The target is an XRE family transcriptional regulator from Candidatus Roizmanbacteria, possibly just one domain of it.

Target sequence: MVGYKRLTDISGYIKLLFNVRENFFYEKLGNVILRLRENKKLTQEQLCFLCEINRSYLFKIERGLTNPSIKTLSKICKTLRIKICDLIKKI

Starting minibinder: DDDEEFFREIREVAEDPKLALKALRILGGGLDLSNLPPAERFLRIMRRAKERHVKRGALSAEEIAEAAAIIEEIEEEIEEAKEEAAQ

Modelled complex:
Amino acid sequence: MVGYKRLTDISGYIKLLFNVRENFFYEKLGNVILRLRENKKLTQEQLCFLCEINRSYLFKIERGLTNPSIKTLSKICKTLRIKICDLIKKI
Amino acid sequence: DDDEEFFREIREVAEDPKLALKALRILGGGLDLSNLPPAERFLRIMRRAKERHVKRGALSAEEIAEAAAIIEEIEEEIEEAKEEAAQ
Repeated sequence: MVGYKRLTDISGYIKLLFNVRENFFYEKLGNVILRLRENKKLTQEQLCFLCEINRSYLFKIERGLTNPSIKTLSKICKTLRIKICDLIKKI
Repeated sequence: DDDEEFFREIREVAEDPKLALKALRILGGGLDLSNLPPAERFLRIMRRAKERHVKRGALSAEEIAEAAAIIEEIEEEIEEAKEEAAQ
């Protein structure tokens, strides 16, 4: 009984954390993209040109203000020559 | 095709229990719900991966609960998108 009550409490707490953590994962993802871009010595404008994405969109992505679509993320990874699995490892 | 290469990479991620959980956290919020087949494919891969890693004892109770909660949220979002598309 004690374990059940604690699991229920933990599950509810974990669900709450997921709702709050959405911004946290956007922020971490954006930071990794920014660092990878800077390591390639590319400006935001250059990366946008190569990926065929909107400059405002990349700015928001790197600041963690939005989560990029999987398709956009795939384009960014291809341009930066990193697999999505390797990107995930860095987050 | 880009979709096939992406899902090949996702299956590679899914082989590692910790990376699979990270993929759920990171990519689960970026699913394109206006195009359901790729989202459903991602969900299917991740659900099967979670089941495998649970059977192998590769996930803690907390990790299992977290993965289940994310998967449930994605399932709810997909069902909502299906209902909107059926209008």

Every structure and outcome here comes from computation, and none has been measured in a lab.

## Mutant 1: E9M, E12I, E66Y, E73Q

Replacing four binder glutamates through E9M, E12I, E66Y and E73Q has a negative predicted effect. In helix 1, Glu9 lies against target Lys83 and hydrogen-bonds to the backbone of target Ile84; methionine touches both but loses that bond. Ile12 gives up a faint contact with target Cys85. In helix 4, Tyr66 loses the salt bridge to target Arg21 and only grazes target Phe18, while Gln73 meets target Lys15.

The binder shifts, and its Gly30 loses a backbone hydrogen bond with target Ile70. The lost polar interactions may outweigh the new contacts, though no single mutation can be blamed. The starting design remains the running best.

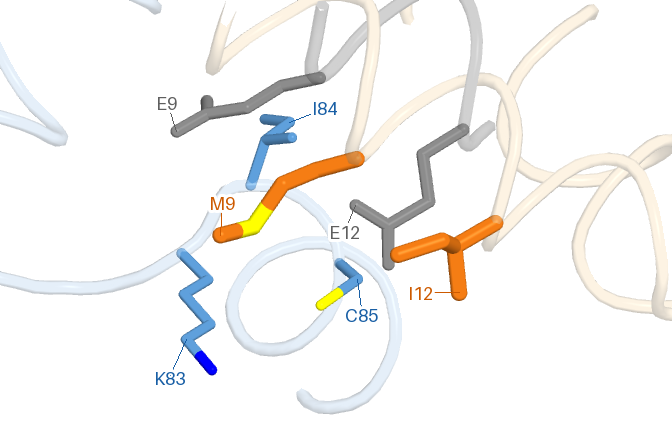
E9M and E12I near target Lys83, Ile84 and Cys85, with old side chains in gray, new ones in orange and target residues in blue. Here and below, any dashes link polar atoms that lie close in one sampled model; the text goes by what most predictions agree on, which may be fewer bonds.

## Mutant 2: A69L

A69L, in binder helix 4, is predicted to be tolerated, ranking about level with the running best. Alanine rests on target Phe18, whereas the longer leucine reaches target Ile14. Exchanging one hydrophobic contact for another appears to be an even trade, and the mutation is not kept.

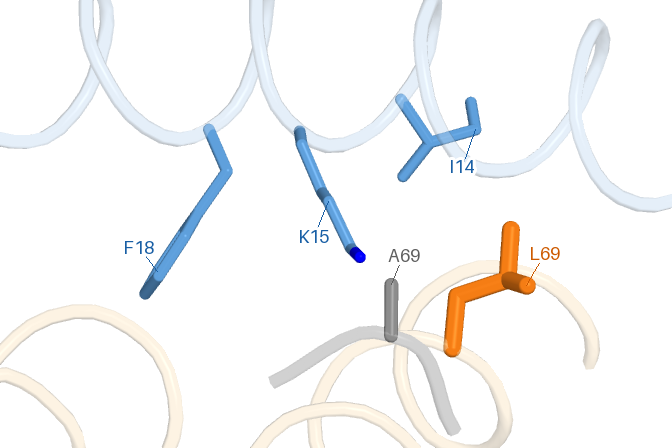
A69L with target Ile14, Lys15 and Phe18.

## Mutant 3: V13A

The calculation favors V13A, in binder helix 1. Valine touches target Cys85 and Ile88, and alanine keeps only Cys85. The binder also repositions, bringing its Glu73 against target Ile14.

A lost contact does not explain a gain, but the smaller side chain may let the binder settle more comfortably, and alanine generally suits a helix better than branched valine does. The V13A design becomes the running best.

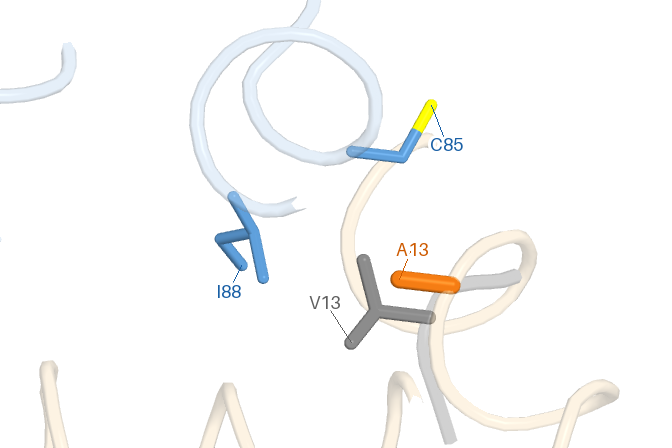
V13A beside target Cys85 and Ile88.

## Mutant 4: E12W

With E12W in helix 1, the binder ranks worse. In the running best, Glu12 now forms a salt bridge with target Lys83 and leans on target Cys85. Tryptophan finds no lasting contact at all. The likely cost is the lost charge pair, since a large ring offers little without a surface to lie on. Glu12 stays.

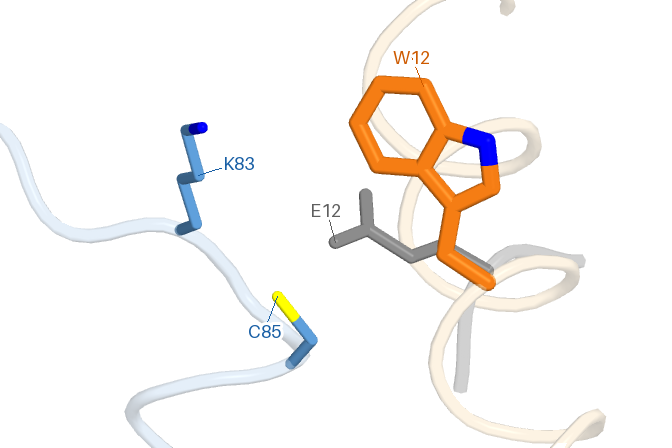
E12W with target Lys83 and Cys85.

## Mutant 5: N35D

The predicted effect of N35D, in a binder loop, is neutral. Neither asparagine nor aspartate stays in contact with the target, so the added negative charge presumably has little to act on across the interface. The running best is unchanged.

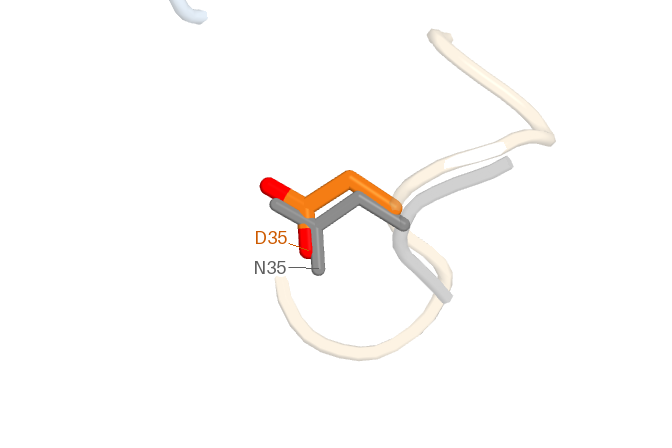
N35D, with no target residue near enough to be drawn.

## Mutant 6: I26N

I26N, in binder helix 2, is predicted to be severely damaging. Ile26 nestles among target Phe25, Ile88 and Ile91, all hydrophobic. With asparagine there, the binder can no longer be placed reliably on the target.

Asparagine is not much smaller, but its amide needs hydrogen-bond partners that these side chains cannot supply. As the mutation is made alone, it strongly suggests that Ile26 is a hydrophobic anchor, and isoleucine is retained.

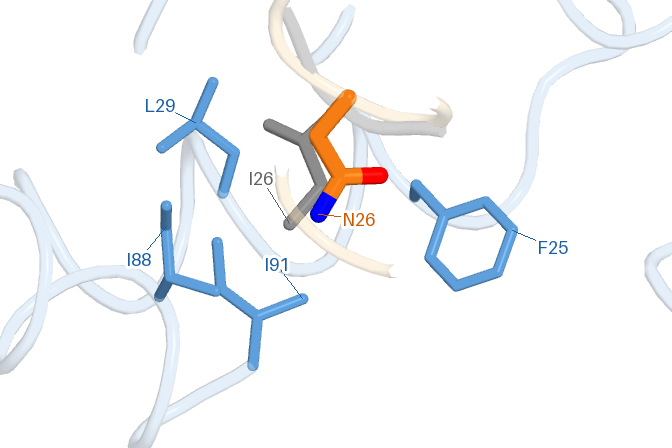
I26N laid onto the earlier design's pose, with target Phe25, Leu29, Ile88 and Ile91.

## Mutant 7: F6L, F7R, L19M, A23S

The combination of F6L, F7R, L19M and A23S is disfavored by the calculation. In binder helix 1, Phe6 spans target Ile70, Ser74 and Ile84, while leucine reaches only Ile70. Arg7 loses the light touch that Phe7 has on that same target residue. In helix 2, Met19 extends the contact with target Lys89 to Cys85 and Ile88, and Ser23, like alanine, just brushes target Ile88.

The binder moves, so that its Leu27 presses on target Ile84 and Ile88 while its Glu73 leaves target Ile14. These mixed gains and losses identify no single cause, and the set is dropped.

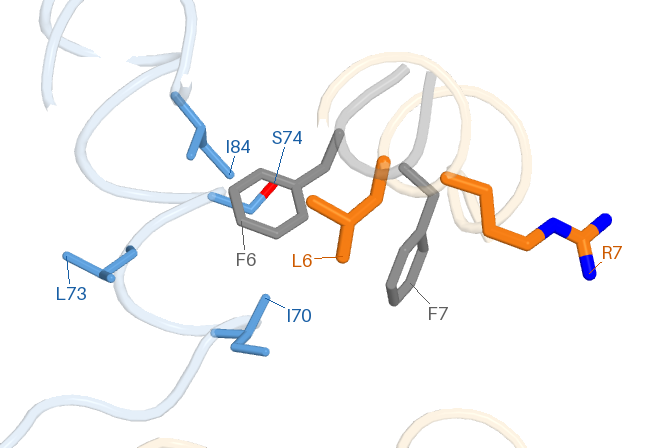
F6L and F7R with target Ile70, Leu73, Ser74 and Ile84.

## Mutant 8: E9Q, E12K, A23V, I70N

Together, E9Q, E12K, A23V and I70N rank far worse. No dependable arrangement of the complex emerges, so the old contacts are the only guide. Binder Glu9 and Glu12 both adjoin target Lys83, and neutralizing one while reversing the other could turn attraction into repulsion. Val23 adds bulk near target Ile88, and Asn70 replaces a helix 4 isoleucine that rests on target Ile14 and Leu17. Any of these could contribute, and none is kept.

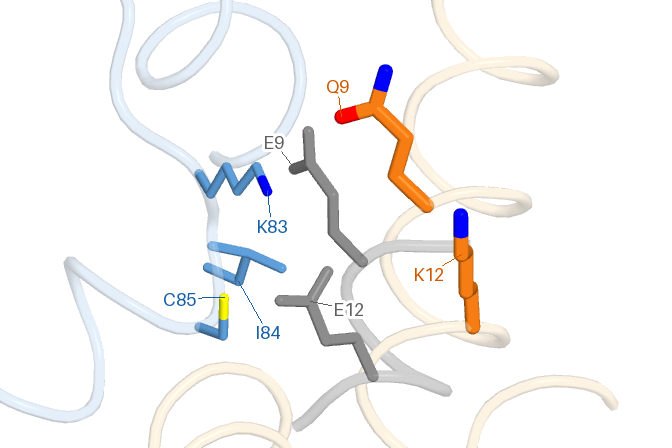
E9Q and E12K superimposed on the earlier design's pose, near target Lys83, Ile84 and Cys85.

## Mutant 9: F6Y, E66Y, A69S, I74E

F6Y, E66Y, A69S and I74E have a strongly negative predicted effect, leaving the binder's position uncertain. Three of them add polarity at hydrophobic contacts: binder Phe6 lies on target Ile70 and Ile84, binder Ala69 on target Ile14, and binder Ile74 on target Phe18. The fourth removes a glutamate that hydrogen-bonds to target Tyr13. Burying hydroxyl groups or a charge without partners is a plausible cost, and the running best stands.

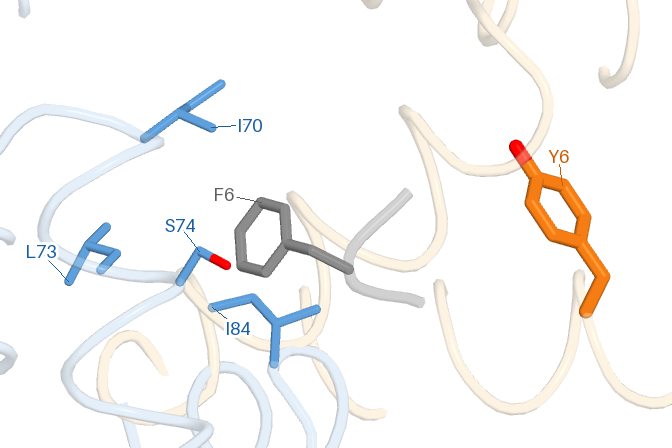
F6Y placed in the earlier design's pose, with target Ile70, Leu73, Ser74 and Ile84.

## Mutant 10: E12Y, A13S, L19A, I74V

The calculation heavily disfavors E12Y, A13S, L19A and I74V, and gives no trustworthy placement. In the binder, Tyr12 cannot keep the salt bridge to target Lys83, and Ser13 brings a hydroxyl to the contact with target Cys85. Ala19 and Val74 shorten side chains that reach target Lys89 and Phe18, respectively. Several losses may be adding up, and the running best still carries V13A alone.

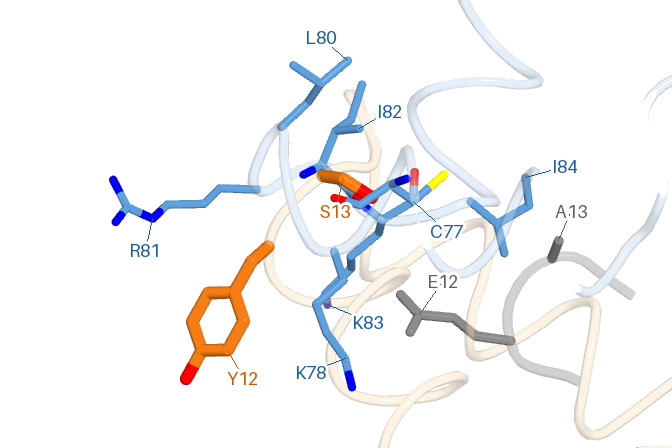
E12Y and A13S overlaid on the earlier design's pose, with target residues including Lys78, Arg81, Lys83 and Ile84.

## Mutant 11: F6L, L27V, G28Y, I64A

Together, F6L, L27V, G28Y and I64A rank far better. In binder helix 1, Leu6 keeps target Ile70 and exchanges target Ser74 and Ile84 for Lys71. In helix 2, Leu27 only skims target Leu73, Ile84 and Ile88, whereas Val27 sits against target Ile70. Tyr28 lays a side chain against target Glu22, where glycine offers only a faint touch on target Phe18. Binder position 64 has no lasting contact before or after.

The binder shifts, with its Asp3 gaining a salt bridge to target Lys71 and its Glu9 and Ile10 settling against target Ile84 and Ile70, respectively. In return, binder Glu9, Ile26 and Leu31 part from target Lys83, Ile91 and Ile70, in that order.

A better fit around target Ile70 and Lys71 may explain the gain, but the credit belongs to the group, especially as F6L also appears in the disfavored mutant 7. All four mutations join V13A in the running best.

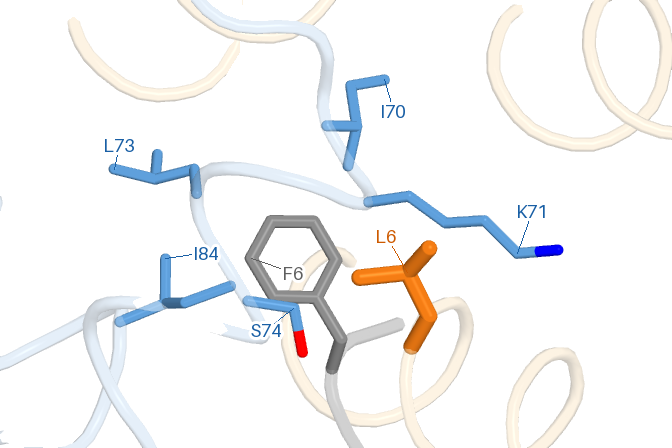
F6L with target Ile70, Lys71, Leu73, Ser74 and Ile84.

## Mutant 12: A23L

A23L, in binder helix 2, is predicted to be highly damaging. Alanine hardly reaches target Ile88, while leucine makes full contact, and the backbone of binder Ile26 gains a hydrogen bond to target Asn67. However, binder Leu6, Glu9 and Ile10 lose their recently acquired contacts with target Lys71, Ile84 and Ile70, respectively.

The larger side chain may act as a wedge, improving its own contact while disturbing the fit of helix 1. Ala23 stays.

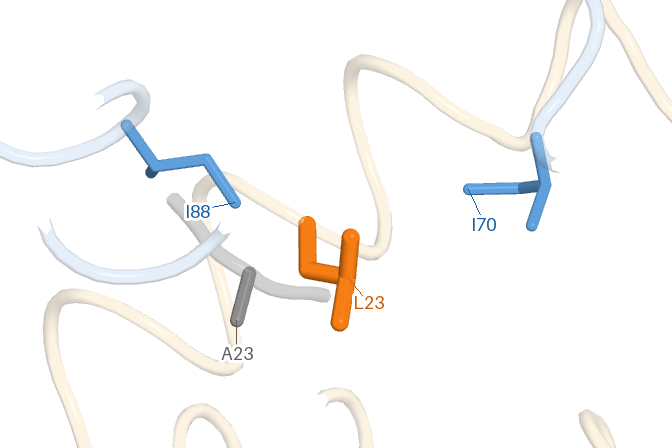
A23L with target Ile70 and Ile88.

## Mutant 13: E5L, L6V, E12D, G29S

For E5L, L6V, E12D and G29S, the predicted effect is sharply negative, and the geometry of the complex is unresolved. Binder Leu5 forfeits a salt bridge to target Lys78, and Asp12 has less reach toward target Lys83. Val6 shortens the side chain lying on target Ile70 and Lys71. Binder Gly29 hydrogen-bonds through its backbone to target Tyr26, a close approach that even serine might hinder. The causes cannot be separated, and all four mutations are discarded.

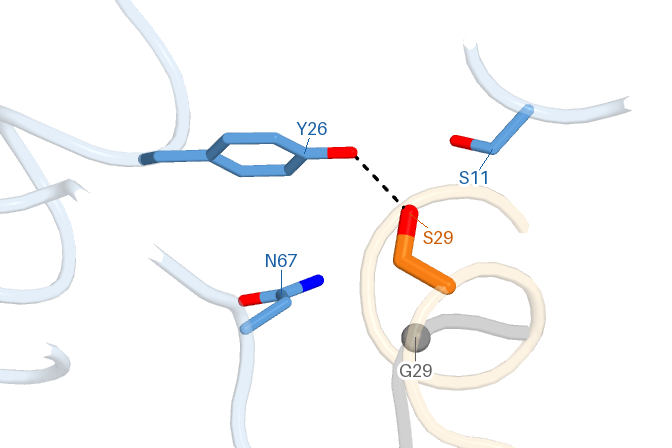
G29S with target Ser11, Tyr26 and Asn67.

## Mutant 14: F42L

F42L, in binder helix 3, ranks about the same as the running best. Phenylalanine rests against target Ile70, which leucine only grazes. Elsewhere, binder Arg25 gains contact with target Glu22, while binder Leu6 and Lys22 lose target Lys71 and Ile91, respectively. The aromatic ring seems dispensable when leucine takes its place, but with no gain, Phe42 is retained.

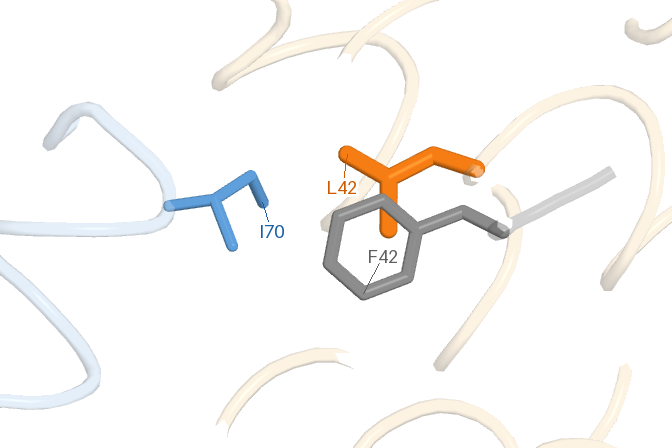
F42L beside target Ile70.

## Mutant 15: E9I, K22W, G29W, F42I

The set E9I, K22W, G29W and F42I is strongly disfavored by the calculation, which yields no convincing docked structure. Binder Lys22 stretches across target Phe25, Ile88 and Ile91, and binder Gly29 lies close to target Tyr26, so rigid tryptophans could crowd both sites. The new isoleucines at binder positions 9 and 42 also change the shapes presented to target Ile84 and Ile70. Crowding is plausible but unproven, and the running best is unchanged.

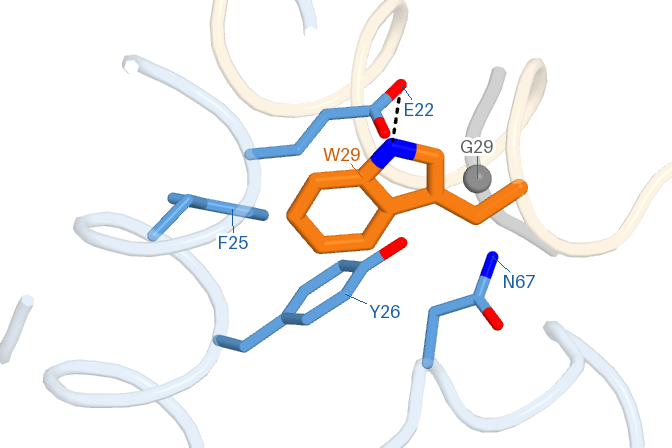
G29W with target Glu22, Phe25, Tyr26 and Asn67.

## Mutant 16: D2N, L19M, K22Y, E73Q

With D2N, L19M, K22Y and E73Q, the binder ranks far worse and has no well-defined position. Its Asp2 makes no lasting contact, and its Glu73 scarcely meets target Lys15. Suspicion therefore falls on helix 2, where Leu19 covers target Cys85, Ile88 and Lys89, and Lys22 covers target Phe25, Ile88 and Ile91. Tyrosine may fit less well than lysine's flexible chain, although that change is not tested alone. The set is not kept.

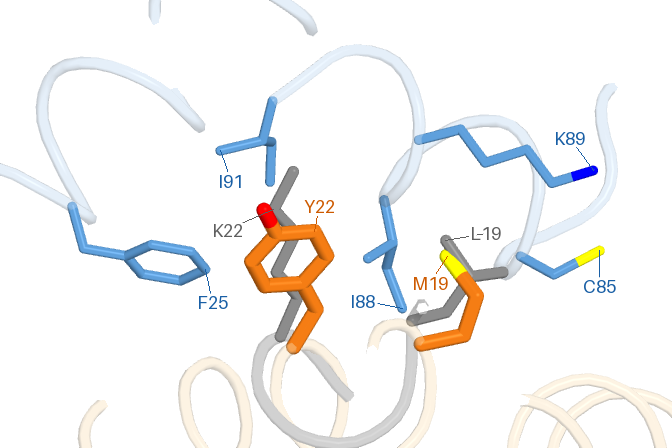
L19M and K22Y with target Phe25, Cys85, Ile88, Lys89 and Ile91.

## What the predictions favor

The best design overall is mutant 11, which carries F6L, V13A, L27V, G28Y and I64A. It ranks far better than the start, and its interface is predicted with confidence.

Final sequence: DDDEELFREIREAAEDPKLALKALRIVYGGLDLSNLPPAERFLRIMRRAKERHVKRGALSAEEAAEAAAIIEEIEEEIEEAKEEAAQ

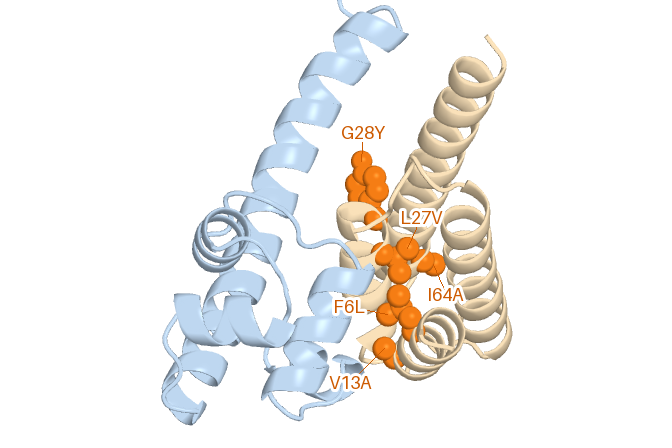
The whole final complex, with the target in pale blue, the binder in pale orange and side chains that differ from the start as orange spheres.

The predictions favor a binder whose first two helices cover the target's hydrophobic surface. Binder Leu6, Ile10 and Val27, helped by Phe42 from helix 3, gather around target Ile70. Binder Ile26, the clearest case for a nonpolar side chain, meets target Phe25, Leu73 and Ile88, while binder Leu19 and the long chain of Lys22 complete the cover of Ile88.

Polar contacts surround this patch. The binder's acidic Asp3, Glu5 and Glu12 pair with target Lys71, Lys78 and Lys83, respectively, although only Glu12 is tested alone. Binder Tyr28 rests on target Glu22, and the backbones of binder Gly29 and Gly30 hydrogen-bond to target Tyr26 and Ile70.

Small side chains matter too, as alanine is favored over valine at binder position 13 and over leucine at 23. The predictions argue most directly against a polar residue at 26, added bulk at 23 and loss of the glutamate at 12. More tentatively, since the evidence comes from combined mutations, they discourage aromatic rings at 22 and replacing the glycine at 29.